The target is a DUF370 domain-containing protein from Chloroflexota.

Target sequence: MDQLWLGYDGLTVRYADVAVILHYHPSLDARIIRAYGRVPTNVRTIVVTGEGVYLPSSWSIDHLRQRLRYWRGARA

Starting antibody Fv, numbered sequentially along each of its heavy (HC) and light (LC) chains: VH: EVQLQQSGAELVRPGALVKLSCKASGFTLTDDTVHWVKQRPEQGLEWIGWIDPHAGFAIYDPRFRGKASITADTSSNTAYLQLSSLTSEDAAVYYCATGSFTYPYSPRYWGQGTTLTVSA VL: DIQMTQSPSSLFASLGGKVTITCKASQDKDIKVAWFQHKPGKGPRLLIHYDSTLAPGIPSRFSGSGSGRDYSFSISNLEPEDIATYYCLQSKPPYTFGGGTKLEIK

Folding the sequences together gives this model.
Amino acid sequence: MDQLWLGYDGLTVRYADVAVILHYHPSLDARIIRAYGRVPTNVRTIVVTGEGVYLPSSWSIDHLRQRLRYWRGARA
Amino acid sequence: EVQLQQSGAELVRPGALVKLSCKASGFTLTDDTVHWVKQRPEQGLEWIGWIDPHAGFAIYDPRFRGKASITADTSSNTAYLQLSSLTSEDAAVYYCATGSFTYPYSPRYWGQGTTLTVSA
Amino acid sequence: DIQMTQSPSSLFASLGGKVTITCKASQDKDIKVAWFQHKPGKGPRLLIHYDSTLAPGIPSRFSGSGSGRDYSFSISNLEPEDIATYYCLQSKPPYTFGGGTKLEIK
Repeated sequence: MDQLWLGYDGLTVRYADVAVILHYHPSLDARIIRAYGRVPTNVRTIVVTGEGVYLPSSWSIDHLRQRLRYWRGARA
Repeated sequence: EVQLQQSGAELVRPGALVKLSCKASGFTLTDDTVHWVKQRPEQGLEWIGWIDPHAGFAIYDPRFRGKASITADTSSNTAYLQLSSLTSEDAAVYYCATGSFTYPYSPRYWGQGTTLTVSA
Repeated sequence: DIQMTQSPSSLFASLGGKVTITCKASQDKDIKVAWFQHKPGKGPRLLIHYDSTLAPGIPSRFSGSGSGRDYSFSISNLEPEDIATYYCLQSKPPYTFGGGTKLEIK
């Protein structure tokens, strides 16, 4: 499975497309709205793709970094 | 009026390092992203990468990792492209652009370009 | 990576006429295509984005269309100001441009 679930219904991203993971900050709401249409409840993290899509995640940044590290190590 | 004013032409030697600038006026650099594009006559246009000056990260095309470093100074409203270990392959016109390559949009405002010449 | 094959590489056309430029993507990856005009000594100018949407201030004689792998760009009622090189750009990283089309009039 090449998809990372971001904690909201139907919202996944390909592991290969993840470029940057950021802590959520309200100053980035406009970027999330531009990509996703709204800022959902309980956002903790923003996943930025290489094409510049800013996706919200309810997972902690440490959780997502761990999932990415595990995926990258499994594919080394 | 939104403008991107790029630094002047550079003549550098192989192996050197150069830092090109792109000064924004008519908007605040942190309002959007800044992209860098390379143009060679036979290669056309090549995307190098982009920076989010507000969030403080840059993303690069894999072909430019280790070659290019994109930074921004929000106090001077200026973005930078640093190119290292220069070779003849780096001789090109370099453009900055603002606005997002973020799907589905494309950058609207472009600088005039900076010509980089690499000579022995 | 998605390569964009742009055709033709050069065009000659008459004032008041119409030209069509195409870009073909190497893969169907749900891309969006933008079209740029480029004149020497200036930065590129965005004409069309999201396949067919005119950029602000761009006259309707410019148009774009396409889906999947096949994208077209047209200029109708050609004016002398349209002498330029035109590029397509696809939206999926790594972003890639077509090779360009040099338009000359008379």

All structures and binding outcomes here are computed predictions, not laboratory measurements.

The first mutant combines HC D31N, I59K and F101W. HC I59, in CDR-H2, rests on target A19 and V20, while HC D31 and F101 only graze target R31 and E51, respectively. Per the model, these replacements probably lower affinity greatly, so the starting design remains the running best. The mutant cannot be placed reliably on the target, which leaves its contacts unknown. One plausible cost is putting a charged lysine against a nonpolar patch.

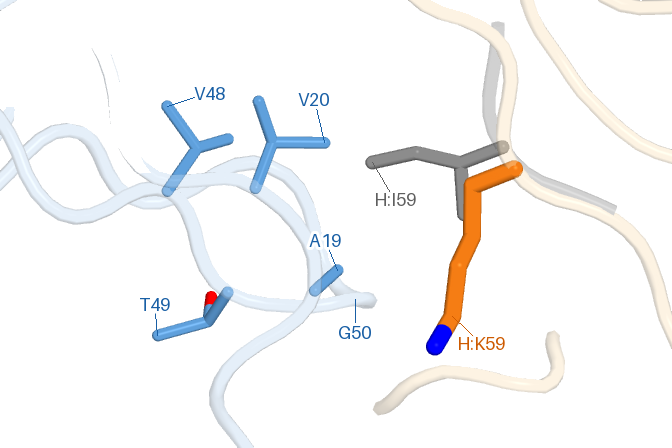
HC I59K is overlaid on the earlier pose near target A19, V20, V48, T49 and G50, with the old side chain gray, the new one orange and target residues blue. The close-ups each come from a single predicted structure, whose polar contacts are dashed; the text goes by what most predictions agree on, which may be fewer bonds.

Next come HC D32E, W50Y and I59L. HC D32, in CDR-H1, forms a salt bridge with target R34. HC W50 hydrogen-bonds to the backbone of target G50 and lies against G52, and HC I59 covers target A19 and V20. The combination is predicted to weaken binding sharply, and no dependable pose emerges. Each replacement keeps its chemical class, which suggests that length and shape matter too.

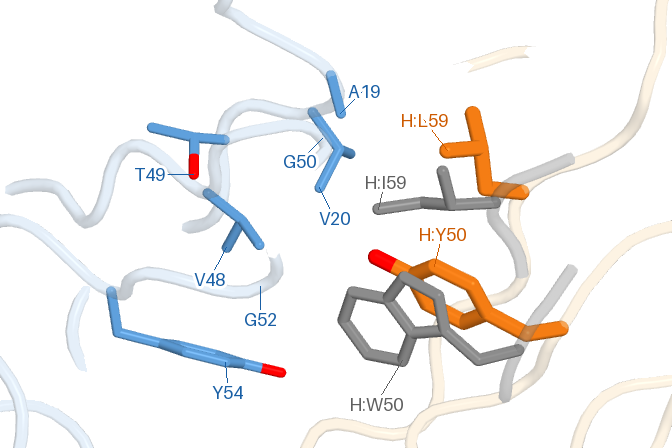
HC W50Y and I59L are shown with target A19, V20, V48, G50 and G52.

Now consider HC F57L with LC S91L and Y95N. HC F57 sits on a hydrophobic patch of target V20, L22, V48 and Y54. In CDR-L3, LC S91 brushes target E51, while LC Y95 leans on that glutamate and hydrogen-bonds to its backbone. For this mutant, predicted binding deteriorates greatly. Its placement is uncertain, but removing aromatic rings from both chains may leave too little surface against the target.

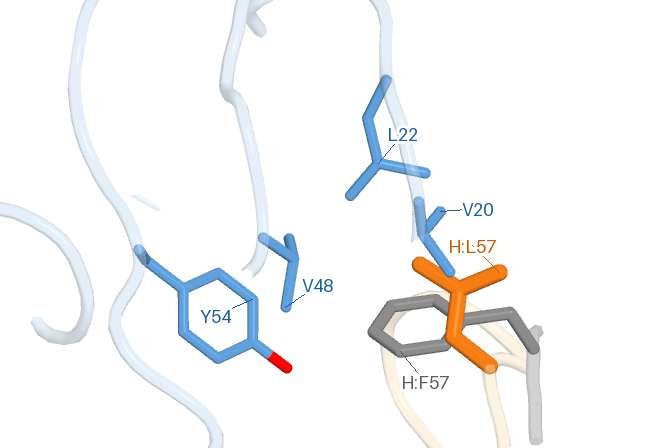
HC F57L is overlaid on the earlier pose beside target V20, L22, V48 and Y54.

Another mutant carries HC T33N, F57I and Y105N. HC T33 lightly touches target Y54, HC F57 covers the hydrophobic patch, and HC Y105, in CDR-H3, lies against target R34. Here the modelled interface binds worse than that of the running best. The new contacts cannot be assigned, though a branched isoleucine may cover the patch less well than a flat ring.

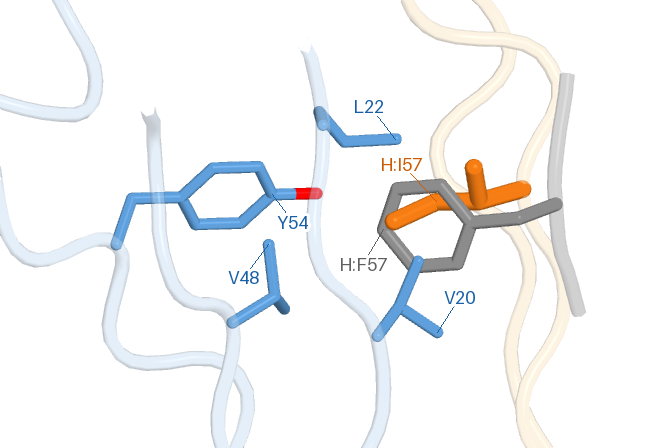
HC F57I is shown with target V20, L22, V48 and Y54.

Take HC W50E, I59P and F101L. The original residues meet target G50 and G52, target A19 and V20, and, marginally, target E51. Carrying these replacements, the binder is predicted to be severely impaired relative to the running best. No trustworthy pose results. Glutamate lacks tryptophan's broad ring and hydrogen-bond donor, and proline may distort the strand that follows the CDR-H2 turn.

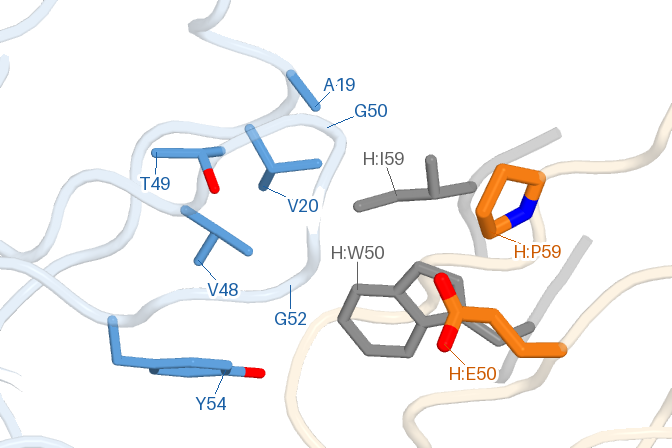
HC W50E and I59P are shown with target A19, V20, V48, G50 and G52.

The next mutant introduces HC H54L, Y103R and Y105T. HC H54, in CDR-H2, hydrogen-bonds to target S27 and touches both S27 and L28. HC Y103 has no steady partner, and HC Y105 rests on target R34. Per the model, this set probably boosts affinity greatly, and it becomes the running best.

HC L54 gives up the hydrogen bond but nestles against target S27, L28 and R31, and neighbouring HC A55 now reaches target L28. Neither HC R103 nor T105 holds a steady contact. Better nonpolar packing around target L28 is a reasonable explanation, although the replacements arrive together and none can be credited alone.

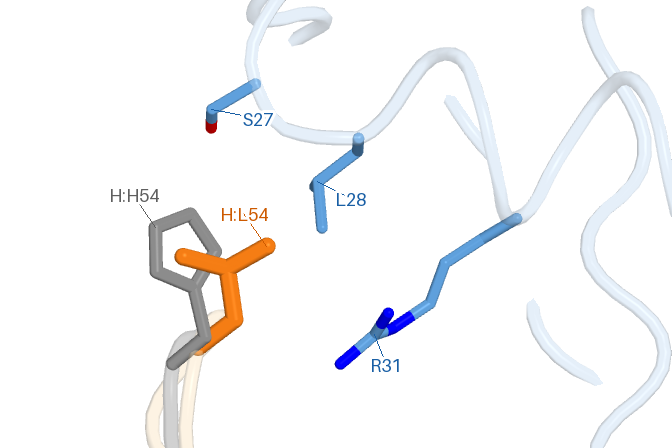
HC H54L is shown with target S27, L28 and R31.

On this new background come HC T30M, D32Y and D52F. The backbone of HC T30 hydrogen-bonds to target R31, and HC D32 pairs with target R34. HC D52, in CDR-H2, makes a salt bridge with target R31 and a hydrogen bond to target Y54. The replacements are predicted to weaken binding drastically. The pose is unresolved, but exchanging carboxylates for bulky rings plausibly leaves the target's arginines without charge partners.

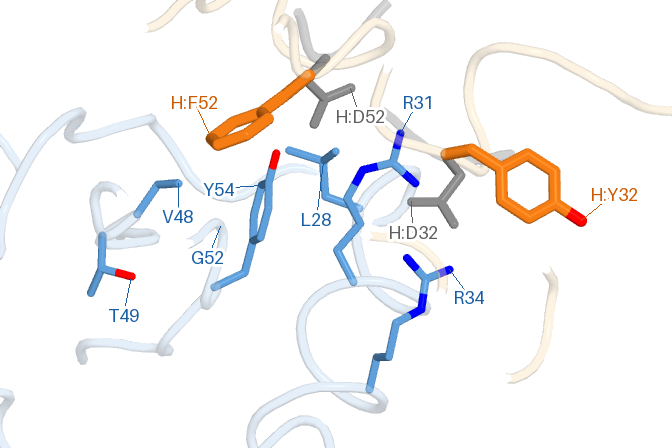
HC D52F and D32Y are overlaid on the earlier pose near target L28, R31, R34 and Y54.

HC D32I, D52R and R103E alter the same aspartates, partners of target R34 and R31, along with a CDR-H3 position that has no steady contact. For this mutant, computed binding probably deteriorates greatly, and there is no reliable complex to inspect. An arginine at HC 52 would face target R31, so attraction may turn into repulsion.

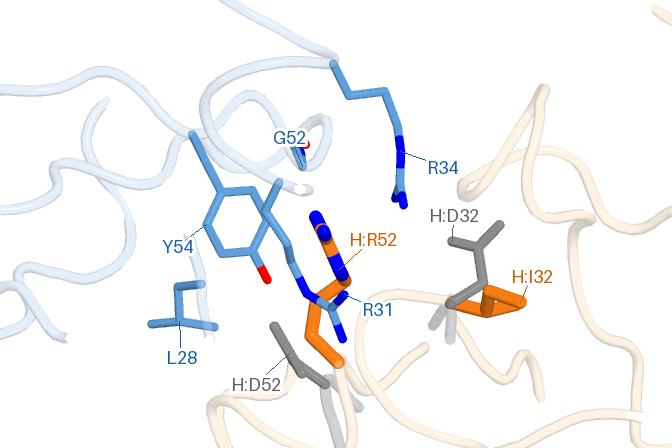
HC D52R and D32I are overlaid on the earlier pose near target L28, R31, R34, G52 and Y54.

Now combine HC T30L and D31Y with LC P93I. HC T30 bonds through its backbone to target R31, HC D31 skims target R31 and R34, and LC P93 fits against target G50 and E51. The resulting interface is expected to bind far worse, and its geometry is unclear. Losing proline may loosen CDR-L3 against this target loop, though the CDR-H1 replacements could equally be responsible.

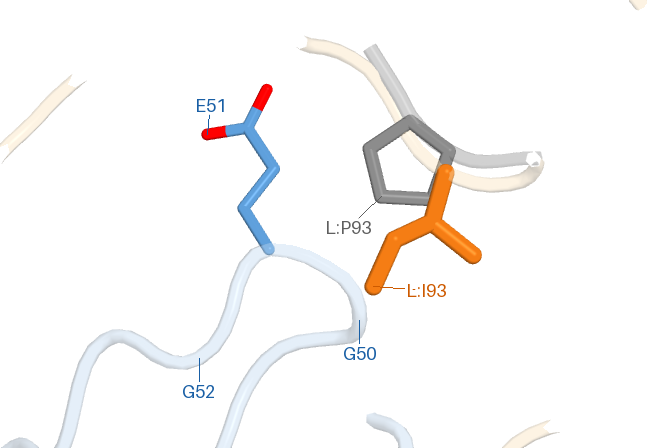
LC P93I is overlaid on the earlier pose beside target G50, E51 and G52.

The following mutant has HC D52P, A55L and R103K. HC D52 engages target R31 and Y54, HC A55 touches target L28, and HC R103 has no consistent partner. With these changes, the binder is heavily impaired in predicted binding compared with the running best. Its contacts cannot be established. Proline removes the charge pairing and may bend CDR-H2, while leucine may be too large for the space alanine occupies.

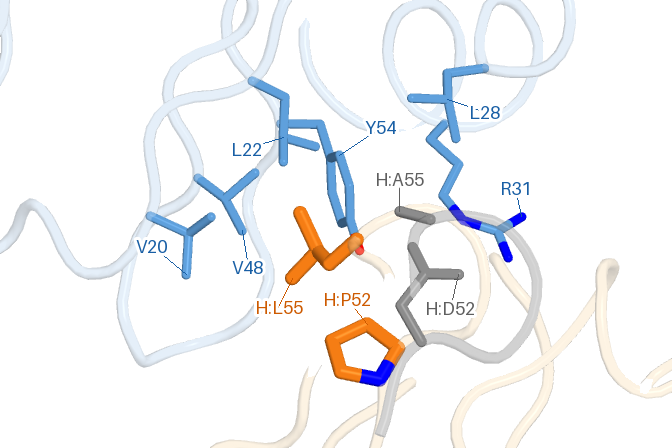
HC A55L and D52P are overlaid on the earlier pose near target L22, L28, R31 and Y54.

Consider HC T30E, D32Y and F57Q, at positions that meet target R31, R34 and the hydrophobic patch, respectively. Per the model, they probably lower affinity by a wide margin. No convincing pose is found. A likely contributor is the polar glutamine, whose amide is a poor match for target V20, L22 and V48.

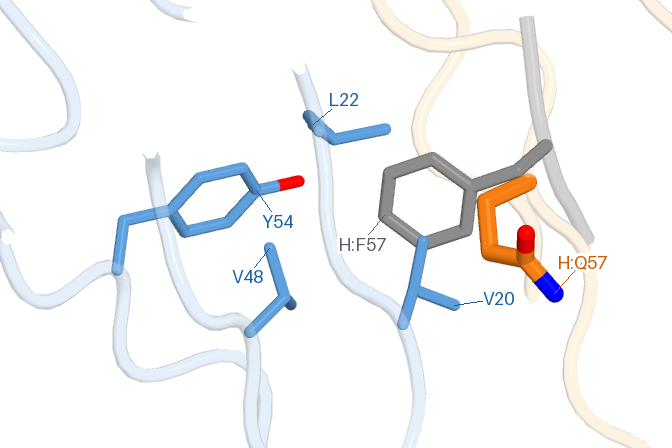
HC F57Q is overlaid on the earlier pose beside target V20, L22, V48 and Y54.

The same positions, with the same partners, now receive HC T30L, D32N and F57Y. This combination is predicted to weaken binding greatly, again without a settled pose. Tyrosine keeps the ring but adds a hydroxyl that may be costly to bury, and asparagine removes a charge near target R34. These effects cannot be separated from that of HC T30L.

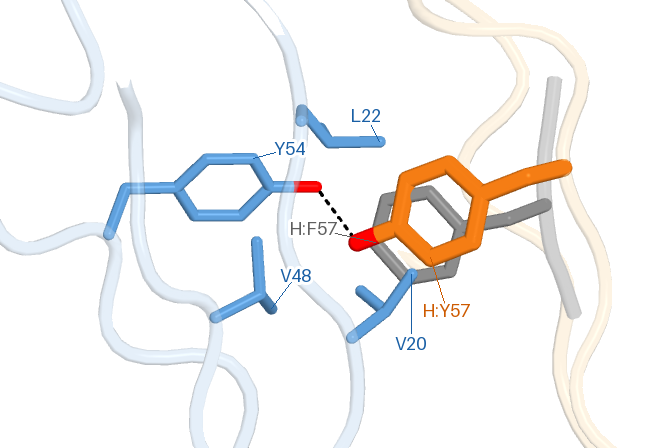
HC F57Y is shown with target V20, L22, V48 and Y54.

Next are HC T28S, HC S100P and LC S91F. Neither HC T28, in CDR-H1, nor HC S100, in CDR-H3, touches the target steadily, and LC S91 only grazes target E51. For this mutant, predicted binding improves greatly, and all three replacements join the running best.

HC S28 and P100 still make no steady contact, and LC F91 still only grazes target E51. The differences lie elsewhere: HC F101 settles against target R31 and Y54, HC I59 extends to target G50, and the salt bridge between HC D32 and target R34 disappears. Contacts at the replaced positions do not explain the gain. Proline may stiffen CDR-H3 and phenylalanine may brace the neighbouring loops, helping other residues to meet the target.

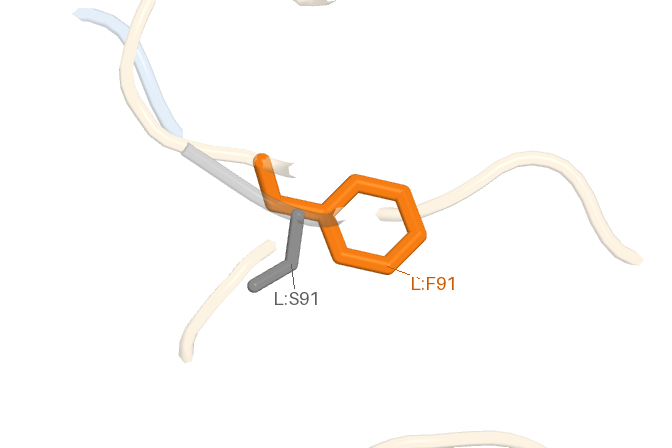
LC S91F is shown with no target residue near enough to draw.

From there, take HC F57Y, R103Y and P104F. HC F57 still covers the hydrophobic patch. In the current running best, HC R103 hydrogen-bonds to the backbone of target A35 and lies along V53, while HC P104 touches target E51. For this mutant, the modelled interface binds far worse, and no pose can be trusted. The hydroxyl at HC 57 is again a suspect, but so are the loss of arginine's reach and of proline's constraint on CDR-H3.

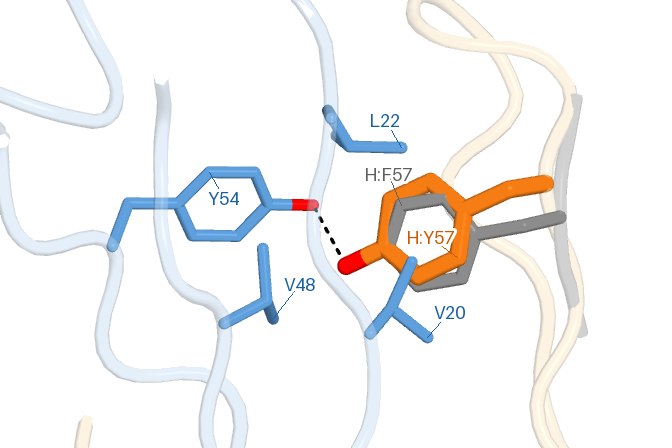
HC F57Y is drawn against target V20, L22, V48 and Y54.

Another mutant brings together HC L54F, HC R103Q and LC K92R. HC L54 contacts target S27, L28 and R31, and HC R103 contacts target A35 and V53. LC K92 forms a salt bridge with target D17 while sitting near the like-charged target R14. Carrying these replacements, the binder is predicted to be greatly impaired relative to the running best. With its placement uncertain, the reasons are tentative: phenylalanine may crowd target L28, glutamine may fall short of target A35, and arginine may fit poorly beside target R14.

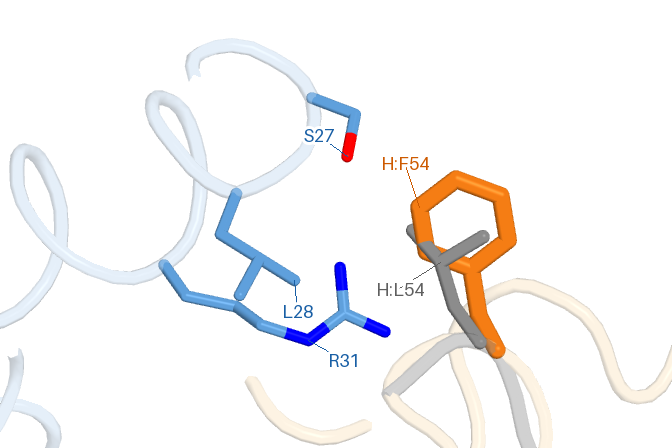
HC L54F is shown with target S27, L28 and R31.

The best design overall carries HC T28S, H54L, S100P, Y103R and Y105T with LC S91F. It is predicted to bind far better than the start, through a confidently modelled interface.

Final sequence: VH: EVQLQQSGAELVRPGALVKLSCKASGFSLTDDTVHWVKQRPEQGLEWIGWIDPLAGFAIYDPRFRGKASITADTSSNTAYLQLSSLTSEDAAVYYCATGPFTRPTSPRYWGQGTTLTVSA VL: DIQMTQSPSSLFASLGGKVTITCKASQDKDIKVAWFQHKPGKGPRLLIHYDSTLAPGIPSRFSGSGSGRDYSFSISNLEPEDIATYYCLQFKPPYTFGGGTKLEIK

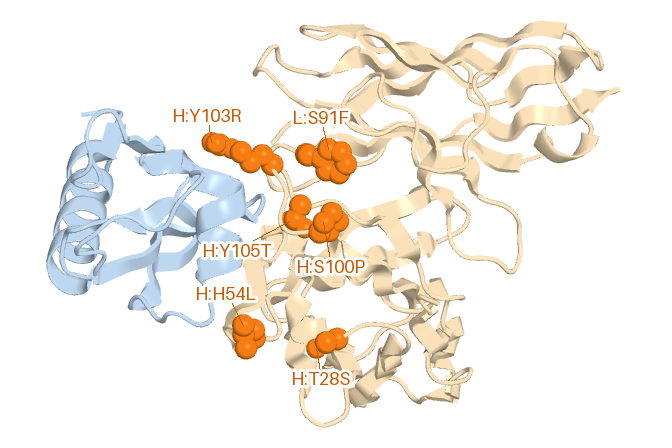
The whole final complex is shown with the target pale blue, the binder pale orange and the side chains that differ from the start as orange spheres.

Against this target, the predictions favor an interface built around CDR-H2. That means phenylalanine at HC 57 for target V20, L22, V48 and Y54, isoleucine at HC 59 for target A19 and V20, and tryptophan at HC 50 for target G50 and G52. Aspartate at HC 52 complements target R31 and Y54, while leucine at HC 54 and a small alanine at HC 55 suit the surface around target L28.

In CDR-H3, they favor an aromatic HC F101 against target R31 and Y54 and a long hydrogen-bond donor, HC R103, reaching target A35. Target E51 is surrounded by HC P104, the backbone of HC T105, and LC P93 and Y95, while LC K92 supplies a positive charge for target D17. HC P100 and LC F91 may support this arrangement indirectly, and the salt bridge to target R34 appears dispensable in the final design.

The predictions disfavor mutants that put polar or smaller side chains at HC 57, remove the carboxylate at HC 52, replace HC W50 or I59, enlarge HC L54 or A55, or give up the prolines beside target E51. Because every replacement comes with others, these preferences are firmer for the combinations than for any single position.